Nanobody substitutions against a tRNA-specific adenosine deaminase

The binder covers one face of a helix near the start of the target chain, the glycine-containing loop that follows it, and a neighbouring hydrophobic patch. This surface belongs to a tRNA-specific adenosine deaminase from Methanomicrobia, and it offers mostly nonpolar side chains and exposed backbone. All structures and binding effects described here come from computation, and none has been measured.

Target sequence: MDRFMKSAIEEATKGLSEGGIPIGSVLVKESRIIGKGHNQRIQKSDPMAHAEIDCLRNAGRIGSYKDTVLYSTLMPCYLCAGAVVQFGIKKVVVGESRTFEGALQ

Starting nanobody sequence: QVQLVESGGGLVQAGGSLRLSCAASGSIGYTLARGWYRQAPGKQRELVATIQRSGTLVYADSVKGRFTISRDNAKNTVYLQMNSLKPEDTAVYYCRHISVPRGDIYDYWGQGTQVTVSS

Here is the predicted structure of the unmutated complex.
């Protein structure tokens, strides 16, 4: 298993142990994890608290997202796909091996 | 519209074993995770064991080595094998099922089954 996807699964596991939903994400730049997050919809009573959004928020202001890869344990919803496109993230890895490049469909 | 039916609870002496079952029916869809939680009187509900779609297993530290979670996807059933039971394992055990049938996430809980471990 890809080590970054393993880290995303670890985030999903943290969410599940908190009573939440097991969806996790990590943001990678230059082979380093620069942000992590997991679904917090239950924990925060917030329908917008998706794993990808939490991950990007935790990464913060990094200048450009263009050379990053987003790993997510589940296919991003329309909200999260919009964030990916808006920030210029060109590669998203979904589940253990699925990779999307360019604009998401 | 997933329904969960728990079974297998009861009274057992310390050191004994029980096997809990949780059968899911209805429009199950894409399963993210299944698991067991427990709540003892006066305490908050706590995670016991979970199995994620990826096959990732998580156990509470207090049950590691004694409890085993497993699943039978053909029967839509998750099991909890509880060995070397201790009085502190006494609690109501709840089954949880998390799925994504049509792009939204549904979080289902069973009604609970009592497990009582006597000295």
């Amino acid at each position: 298993m890809d080590r970054f996807m393993k880290s995303a699964i670890e985030e999903a596991t943290k969410g599940l142990s908190e009573g939440g939903i097991p969806i996790g994400s990590v943001l990678v730049k230059e082979s380093r994890i620069i942000g992590k997050g997991h679904n917090q919809r239950i924990q925060k009573s917030d329908p917008m608290a998706h794993a990808e959004i939490d991950c990007l928020r935790n990464a913060g202001r990094i200048g450009s997202y263009k050379d990053t890869v987003l790993y997510s344990t589940l296919m991003p919803c329309y909200l999260c796909a919009g964030a990916v496109v808006q920030f210029g993230i060109k590669k998203v890895v979904v589940g253990e091996s699925r990779t999307f490049e360019g604009a998401l469909q | 519209q997933v329904q969960l039916v728990e079974s297998g609870g009861g009274l057992v002496q310390a050191g004994g074993s029980l096997r809990l079952s949780c059968a899911a029916s209805g429009s199950i869809g894409y399963t993210l995770a299944r698991g067991w939680y427990r709540q003892a009187p006066g305490k908050q509900r706590e995670l016991v064991a979970t199995i994620q779609r990826s096959g990732t297993l998580v156990y509470a530290d207090s049950v590691k080595g004694r409890f085993t979670i497993s699943r039978d996807n053909a029967k839509n059933t998750v099991y909890l094998q509880m060995n070397s039971l201790k009085p502190e394992d006494t609690a109501v055990y709840y089954c949880r099922h998390i799925s994504v049938p049509r792009g939204d996430i549904y979080d289902y809980w069973g009604q609970g089954t009592q497990v009582t471990v006597s000295s």

Numbering runs sequentially along each chain, with no antibody scheme. Initially, binder Tyr30 and Leu32 in CDR1 rest on target Leu74. CDR2 lies along the helix at target Thr13 and Leu16, with framework residues Tyr37 and Leu47 nearby. In CDR3, Arg96 hydrogen bonds to the backbone of target Gly19 and Gly20, Ile98 and Ile105 cover target Ile21, and Asp104 forms a salt bridge with target Arg41. Each candidate is built from and compared with the baseline, meaning the best design so far.

The first candidate changes isoleucine 98 to arginine and aspartate 107 to alanine, and predicted affinity declines. Binder Ile98 sits against target Ile21 and Pro22, while Asp107 only grazes target Ile42. The variant has no reliable placement. Putting a charge on the nonpolar loop is a plausible cause, though the two CDR3 substitutions are not separated.

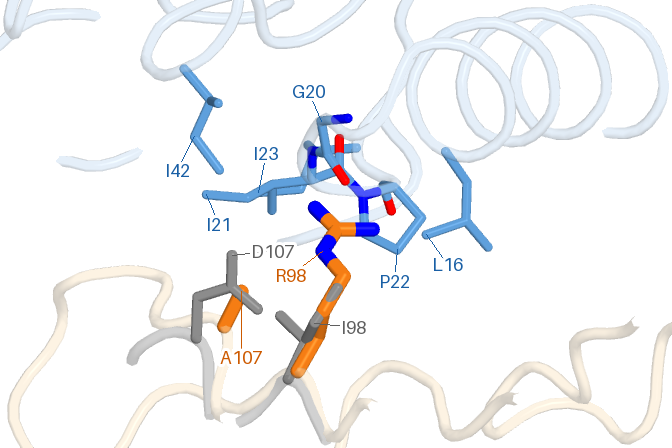
Isoleucine 98 to arginine and aspartate 107 to alanine are laid onto the earlier pose near target Ile21, Pro22 and Ile42, with old side chains gray, new ones orange and target residues blue. Only one of the repeated predictions is pictured each time, with dashes for its possible hydrogen bonds; a bond that most other predictions lack is treated as absent in the text.

The modeled complex suggests that alanine 33 to tryptophan with glutamine 52 to tyrosine leaves binding about the same. Binder Trp33 packs against target Leu16 and Pro22, which alanine hardly reaches. Tyr52 keeps the hydrogen bond to target Thr13 and adds contact with Ile9 and Ala12, but binder positions 50 and 52 both give up target Leu16. Gains and losses may cancel, and the baseline stands.

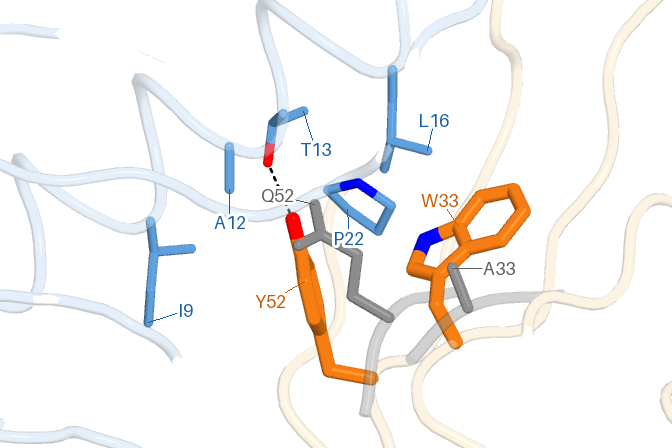
Alanine 33 to tryptophan and glutamine 52 to tyrosine appear with target Ile9, Ala12, Thr13, Leu16 and Pro22.

Once tyrosine 30 is changed to asparagine, the predicted interaction is essentially preserved. The shorter CDR1 side chain loses target Leu74, while binder Leu32 picks up target Pro22. The ring seems dispensable in this setting, but the substitution brings no gain and is not kept.

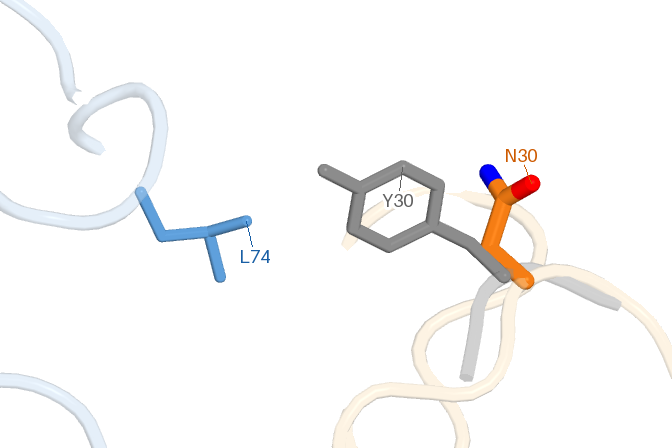
Tyrosine 30 to asparagine is shown beside target Leu74.

If the binder changes serine 54 to isoleucine and arginine 96 to phenylalanine, its complex is expected to form less readily. Binder Ser54 merely brushes target Ile9 and Glu96, whereas Arg96 donates hydrogen bonds to the target backbone at Gly19 and Gly20. Phenylalanine cannot replace those bonds, which may explain the decline, although no dependable pose emerges to confirm it.

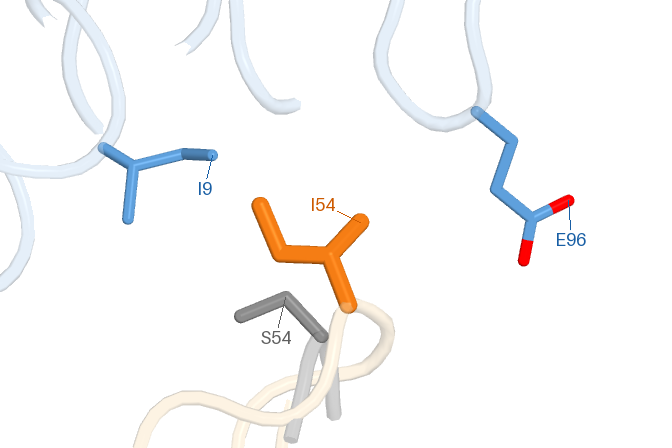
Serine 54 to isoleucine is shown with target Ile9 and Glu96.

For threonine 56 to valine with tyrosine 106 to phenylalanine, predicted affinity improves. Both substitutions remove a hydroxyl. Binder position 56 lightly touches target Ile9 and Thr13 before and after, and position 106 has no stable target contact in either form. The contacts do not explain the gain. Both substitutions enter the baseline.

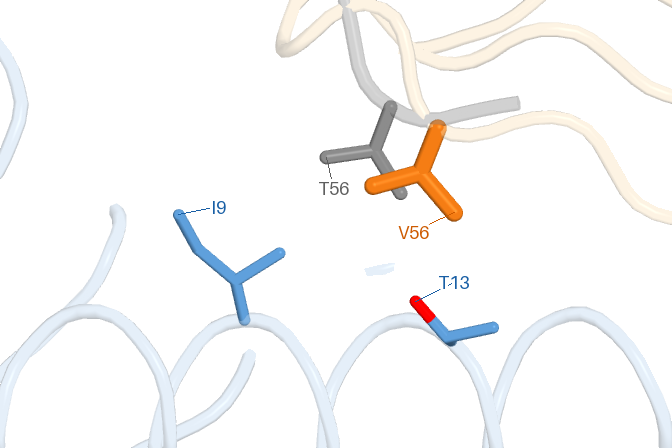
Threonine 56 to valine appears beside target Ile9 and Thr13.

Modeling suggests that leucine 32 to tryptophan loosens binding. This CDR1 leucine fits against target Ile23 and Leu74, and the tryptophan variant cannot be placed with confidence. The large, rigid indole is probably too bulky for that space.

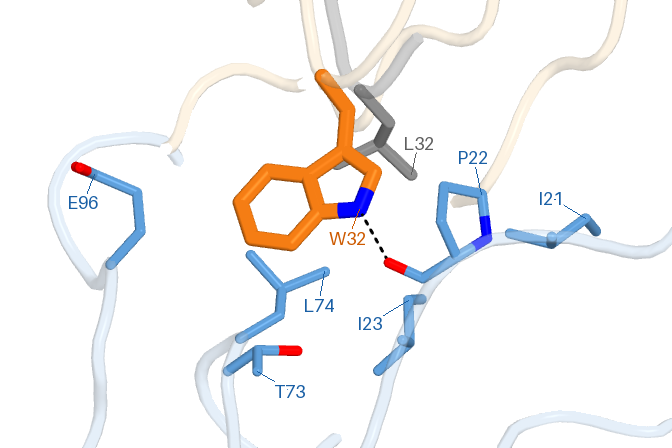
Leucine 32 to tryptophan is drawn among target Ile21, Pro22, Ile23 and Leu74.

Once glutamine 52 is changed to arginine and serine 54 to leucine, the predicted interaction is severely undermined. In the baseline, binder Gln52 hydrogen bonds to target Thr13 and lies against Leu16 and Pro22, and binder Ser54 now rests on target Ile9. No credible pose results. Added charge or crowding along the helix could be responsible.

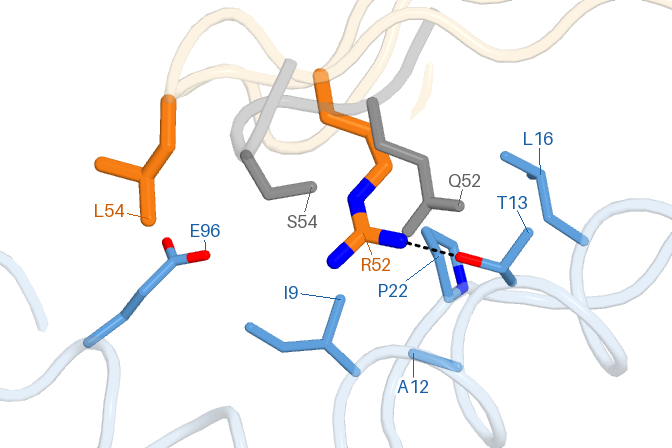
Glutamine 52 to arginine and serine 54 to leucine appear near target Ile9, Thr13, Leu16 and Pro22.

If the binder changes leucine 32 to histidine, the complex is expected to form far less readily. A polar ring replaces the aliphatic contact with target Ile23 and Leu74, and the model finds no settled arrangement. With these neighbours, histidine may be shielded from water without finding a hydrogen bond partner.

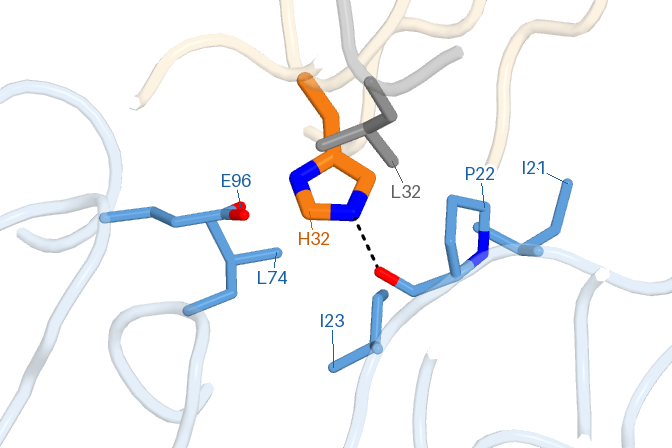
Leucine 32 to histidine is shown with target Pro22, Ile23 and Leu74.

For glutamine 52 to phenylalanine with serine 54 to leucine, predicted affinity falls sharply. Phenylalanine cannot keep the hydrogen bond to target Thr13, leucine adds bulk beside target Ile9, and the binder's placement becomes uncertain. Since the earlier candidate with Tyr52 is tolerated and both Leu54 candidates fare badly, suspicion falls on position 54, though it is not tested alone.

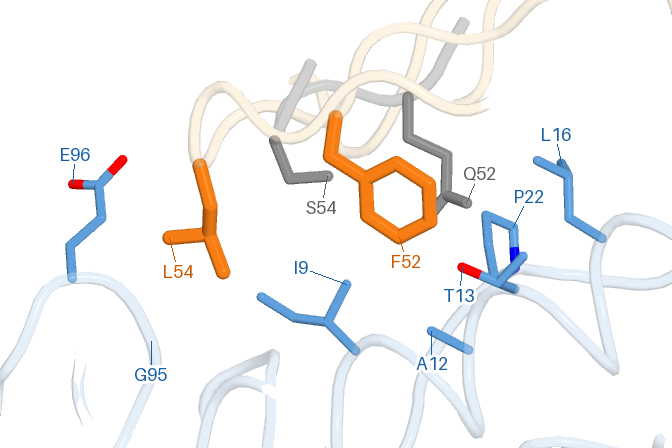
Glutamine 52 to phenylalanine and serine 54 to leucine are drawn with target Ile9, Thr13, Leu16 and Pro22.

The next candidate combines leucine 32 to histidine, threonine 50 to glycine, glutamine 52 to leucine and isoleucine 98 to phenylalanine, and the modeled complex suggests tighter binding. Binder His32 hydrogen bonds to the backbone of target Pro22 and retains contact with Leu74. Leu52 gives up target Thr13 and Leu16 but stays on Pro22. Gly50 largely withdraws from target Leu16, while Phe98 extends to it and still covers Ile21 and Pro22. The framework also gains contacts with target Leu16 and Ser17.

Histidine alone fares badly, so its effect evidently depends on its neighbours. Perhaps trimming position 50 makes room for the phenyl ring and lets the target loop settle against His32. All four substitutions are carried forward.

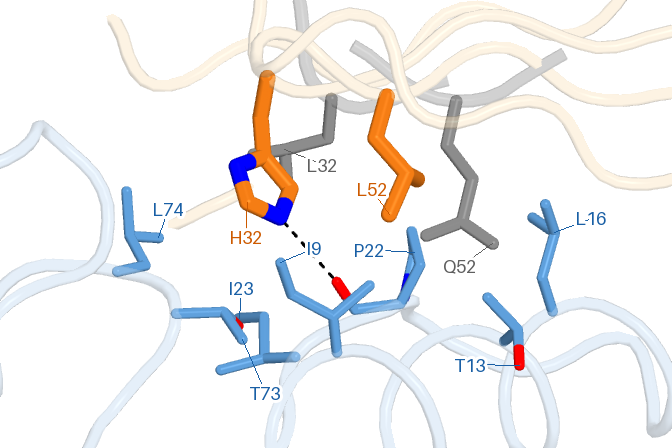
Leucine 32 to histidine and glutamine 52 to leucine appear with target Thr13, Leu16, Pro22 and Leu74.

Once tyrosine 30 is changed to arginine and leucine 52 to asparagine, the computed interaction is greatly weakened. Binder Tyr30, which now hydrogen bonds to target Glu96, gives way to an arginine with no lasting contact. Asn52 bonds to the backbone of target Pro22, but the binder shifts: His32 loses its own bond there, Phe98 leaves that proline, and the salt bridge to target Arg41 breaks. The new polar contact appears to come at the expense of existing ones.

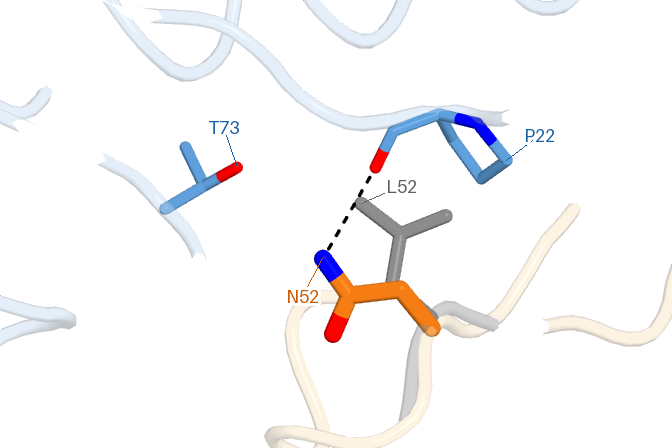
Leucine 52 to asparagine is shown near target Pro22 and Thr73, with the old binder laid onto the new pose.

If the binder changes serine 54 to lysine and arginine 96 to isoleucine, the complex is predicted to form much less readily. Binder Lys54 reaches the backbone of target Gly95, and Arg53 gains a salt bridge with target Glu96. Binder Ile96, however, loses the hydrogen bond to target Gly19 and finds no replacement. That loss may outweigh the gains in CDR2.

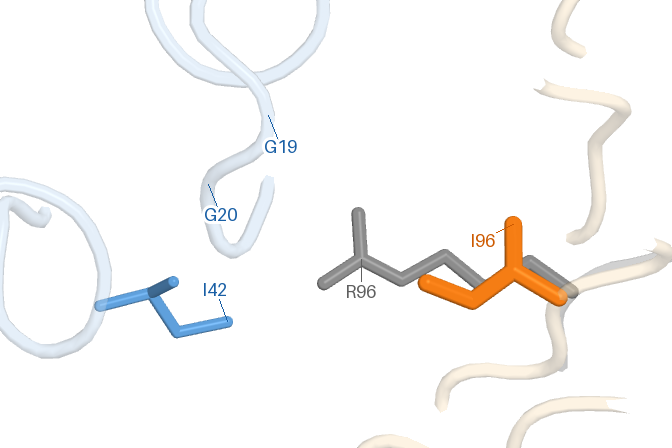
Arginine 96 to isoleucine appears with target Gly19, Gly20 and Ile42.

For valine 56 to isoleucine with glycine 103 to proline, computed affinity declines. Binder position 56 still rests on target Ile9, and position 103 still skims target Cys77. The contacts offer no clear cause, though proline could restrict a CDR3 conformation that glycine allows.

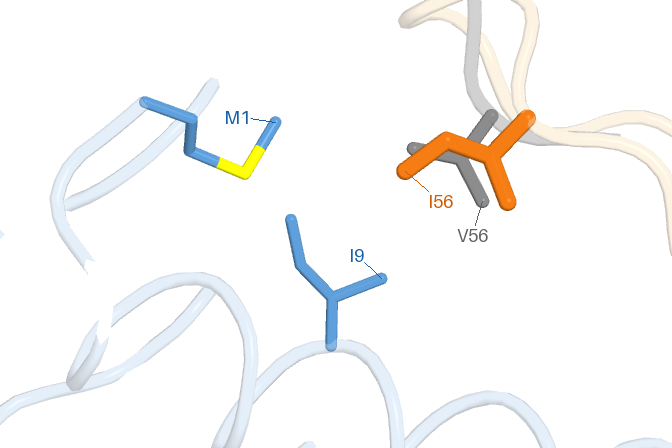
Valine 56 to isoleucine is drawn beside target Met1 and Ile9.

With tyrosine 30 to phenylalanine, valine 100 to phenylalanine, isoleucine 105 to tyrosine and aspartate 107 to asparagine, the model suggests much looser binding. The new ring at binder position 100 reaches target Ile21 and Ile23 as well as Leu74, and Tyr105 trades target Ile23 for Ile42. Position 30 loses its hydrogen bond to target Glu96, and position 107 its faint touch on target Ile42. Broader hydrophobic contact does not rescue this combination.

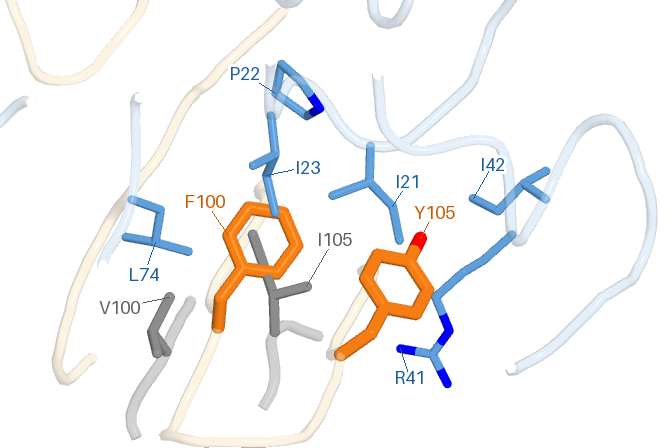
Isoleucine 105 to tyrosine and valine 100 to phenylalanine appear among target Ile21, Ile23, Ile42 and Leu74.

Once valine 56 is changed to methionine, valine 58 to leucine, arginine 96 to tyrosine and isoleucine 105 to threonine, the predicted interaction is badly undermined. The baseline valines sit on target Ile9 and Thr13, Arg96 bonds to target Gly19, and Ile105 covers target Ile21 and Ile23. With no trustworthy pose the cause is unresolved, but removing Arg96 again accompanies a decline.

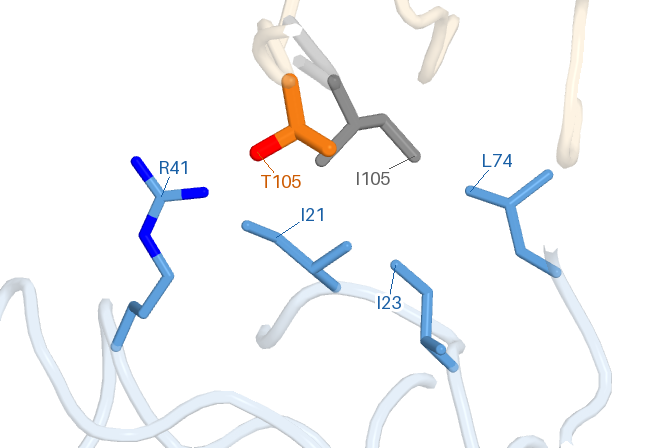
Isoleucine 105 to threonine is laid onto the earlier pose beside target Ile21, Ile23, Arg41 and Leu74.

If the binder changes valine 56 to methionine, valine 58 to asparagine, phenylalanine 98 to tyrosine and glycine 103 to leucine, the complex is expected to form less readily. The existing packing persists, Asn58 and Tyr98 add hydrogen bonds to the backbone of target Thr13 and Gly20 respectively, and Leu103 reaches target Tyr78. The new bonds may not repay the cost of taking polar groups out of water.

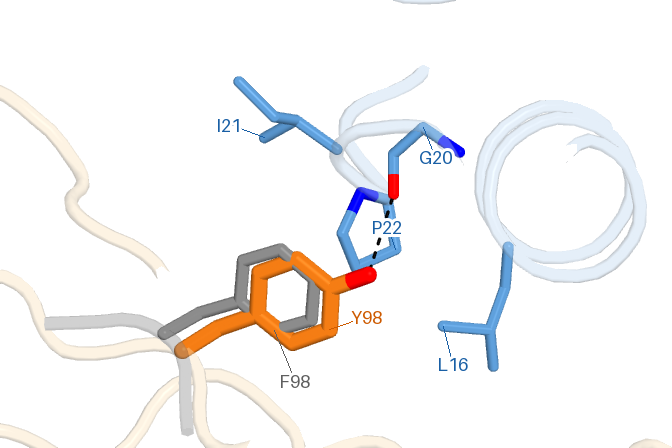
Phenylalanine 98 to tyrosine is shown with target Leu16, Gly20, Ile21 and Pro22.

For histidine 32 to leucine, predicted affinity stays about level with the baseline. Leucine gives up the backbone hydrogen bond but lies against target Pro22, Ile23 and Leu74. Packing seems able to stand in for the bond, which suggests that the earlier joint gain comes from the substitutions at binder positions 50, 52 and 98 as a group. His32 stays.

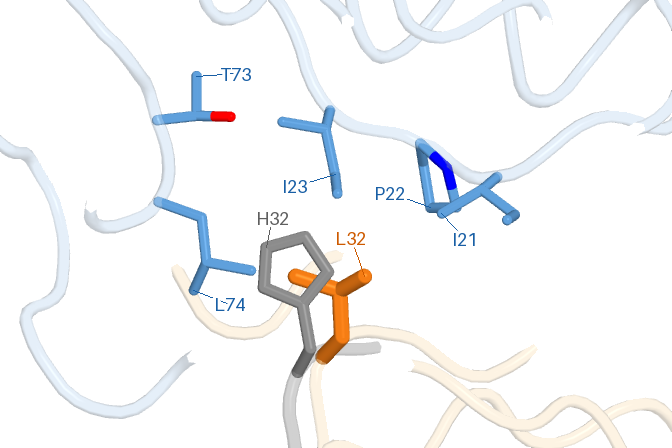
Histidine 32 to leucine appears with target Pro22, Ile23 and Leu74.

The modeled complex suggests that valine 100 to asparagine tightens binding. This CDR3 residue moves from target Leu74 to target Phe100 as the pose shifts. Binder Tyr30 also meets that ring, His32 gains target Ile21, and Ala33 gains target Pro22. Binder Asp104 loses its salt bridge, and Ile105 leaves target Ile21 and Ile23. The benefit probably comes from this reseating more than from the amide's own contact. Asn100 joins the baseline.

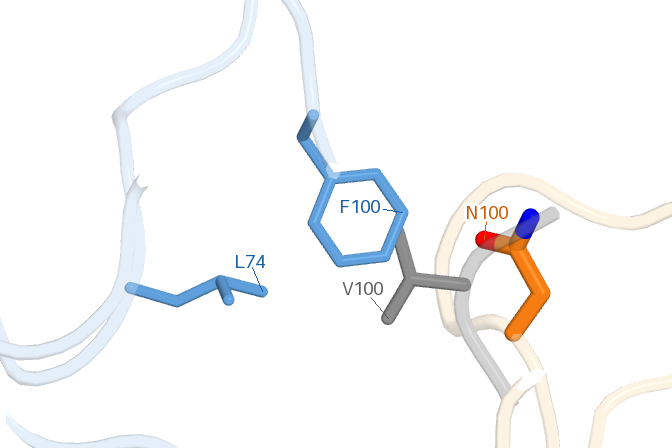
Binder valine 100 to asparagine is drawn with target Leu74 and Phe100.

Once histidine 32 is changed to methionine, the predicted interaction weakens. Methionine still covers target Ile21, Pro22 and Ile23 but cannot donate the hydrogen bond to the Pro22 backbone. Binder Ala33 loses that proline, and Pro101 loses target Ile21 and Phe100. Because leucine manages without the bond in the earlier pose, the cost may reflect the new seating or methionine's shape and flexibility.

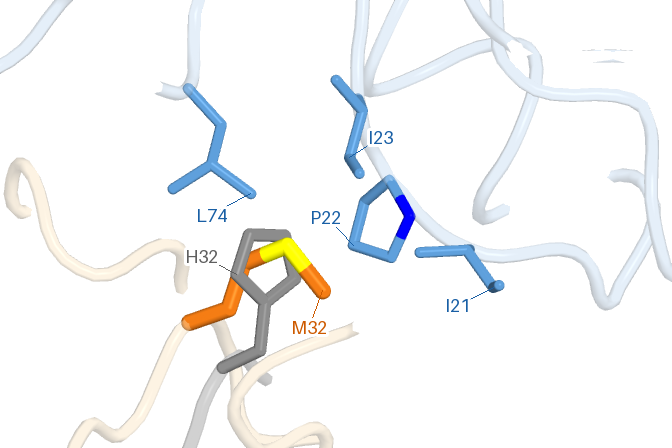
Histidine 32 to methionine appears among target Ile21, Pro22, Ile23 and Leu74.

The best design overall is the baseline carrying His32, Gly50, Leu52, Val56, Phe98, Asn100 and Phe106. It is predicted to bind far better than the starting nanobody, and its interface is modeled with confidence.

Final sequence: QVQLVESGGGLVQAGGSLRLSCAASGSIGYTHARGWYRQAPGKQRELVAGILRSGVLVYADSVKGRFTISRDNAKNTVYLQMNSLKPEDTAVYYCRHFSNPRGDIFDYWGQGTQVTVSS

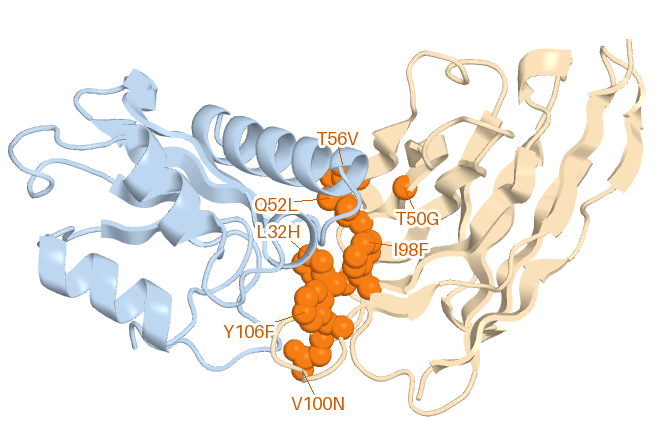
The whole final complex shows the target in pale blue and the binder in pale orange, with side chains that differ from the start as orange spheres.

The predictions favor a binder that encloses target Leu16 and the loop from Gly19 to Ile23 with nonpolar side chains and well-placed hydrogen bond donors. On the binder, that means phenylalanine at 98 together with glycine at 50 and leucine at 52. Arg96 and Tyr37 bond to the target backbone at Gly19 and Leu16, and every candidate lacking Arg96 does worse, although each carries other substitutions. Position 32 suits histidine where it can reach the backbone of target Pro22, with leucine comparable before the pose shifts.

Around this core, the favored binder sets Val56 and Val58 against the helix and Leu47 against target Leu16 and Ser17. With asparagine at binder position 100, CDR3 lies against target Phe100: Pro101 also covers target Ile21, Ile23 and Leu74, Arg102 bonds to the backbone of target Met75, and Phe106 now rests on target Ile21, Arg41 and Ile42.

The predictions disfavor tryptophan or methionine at binder position 32, and histidine there without the supporting substitutions. Less certainly, because they appear only in combinations, they disfavor larger residues at 54 and a charge at 98. Extra hydrogen bonds or salt bridges alone are a poor guide to predicted affinity here, and the fit around the target loop appears to matter more.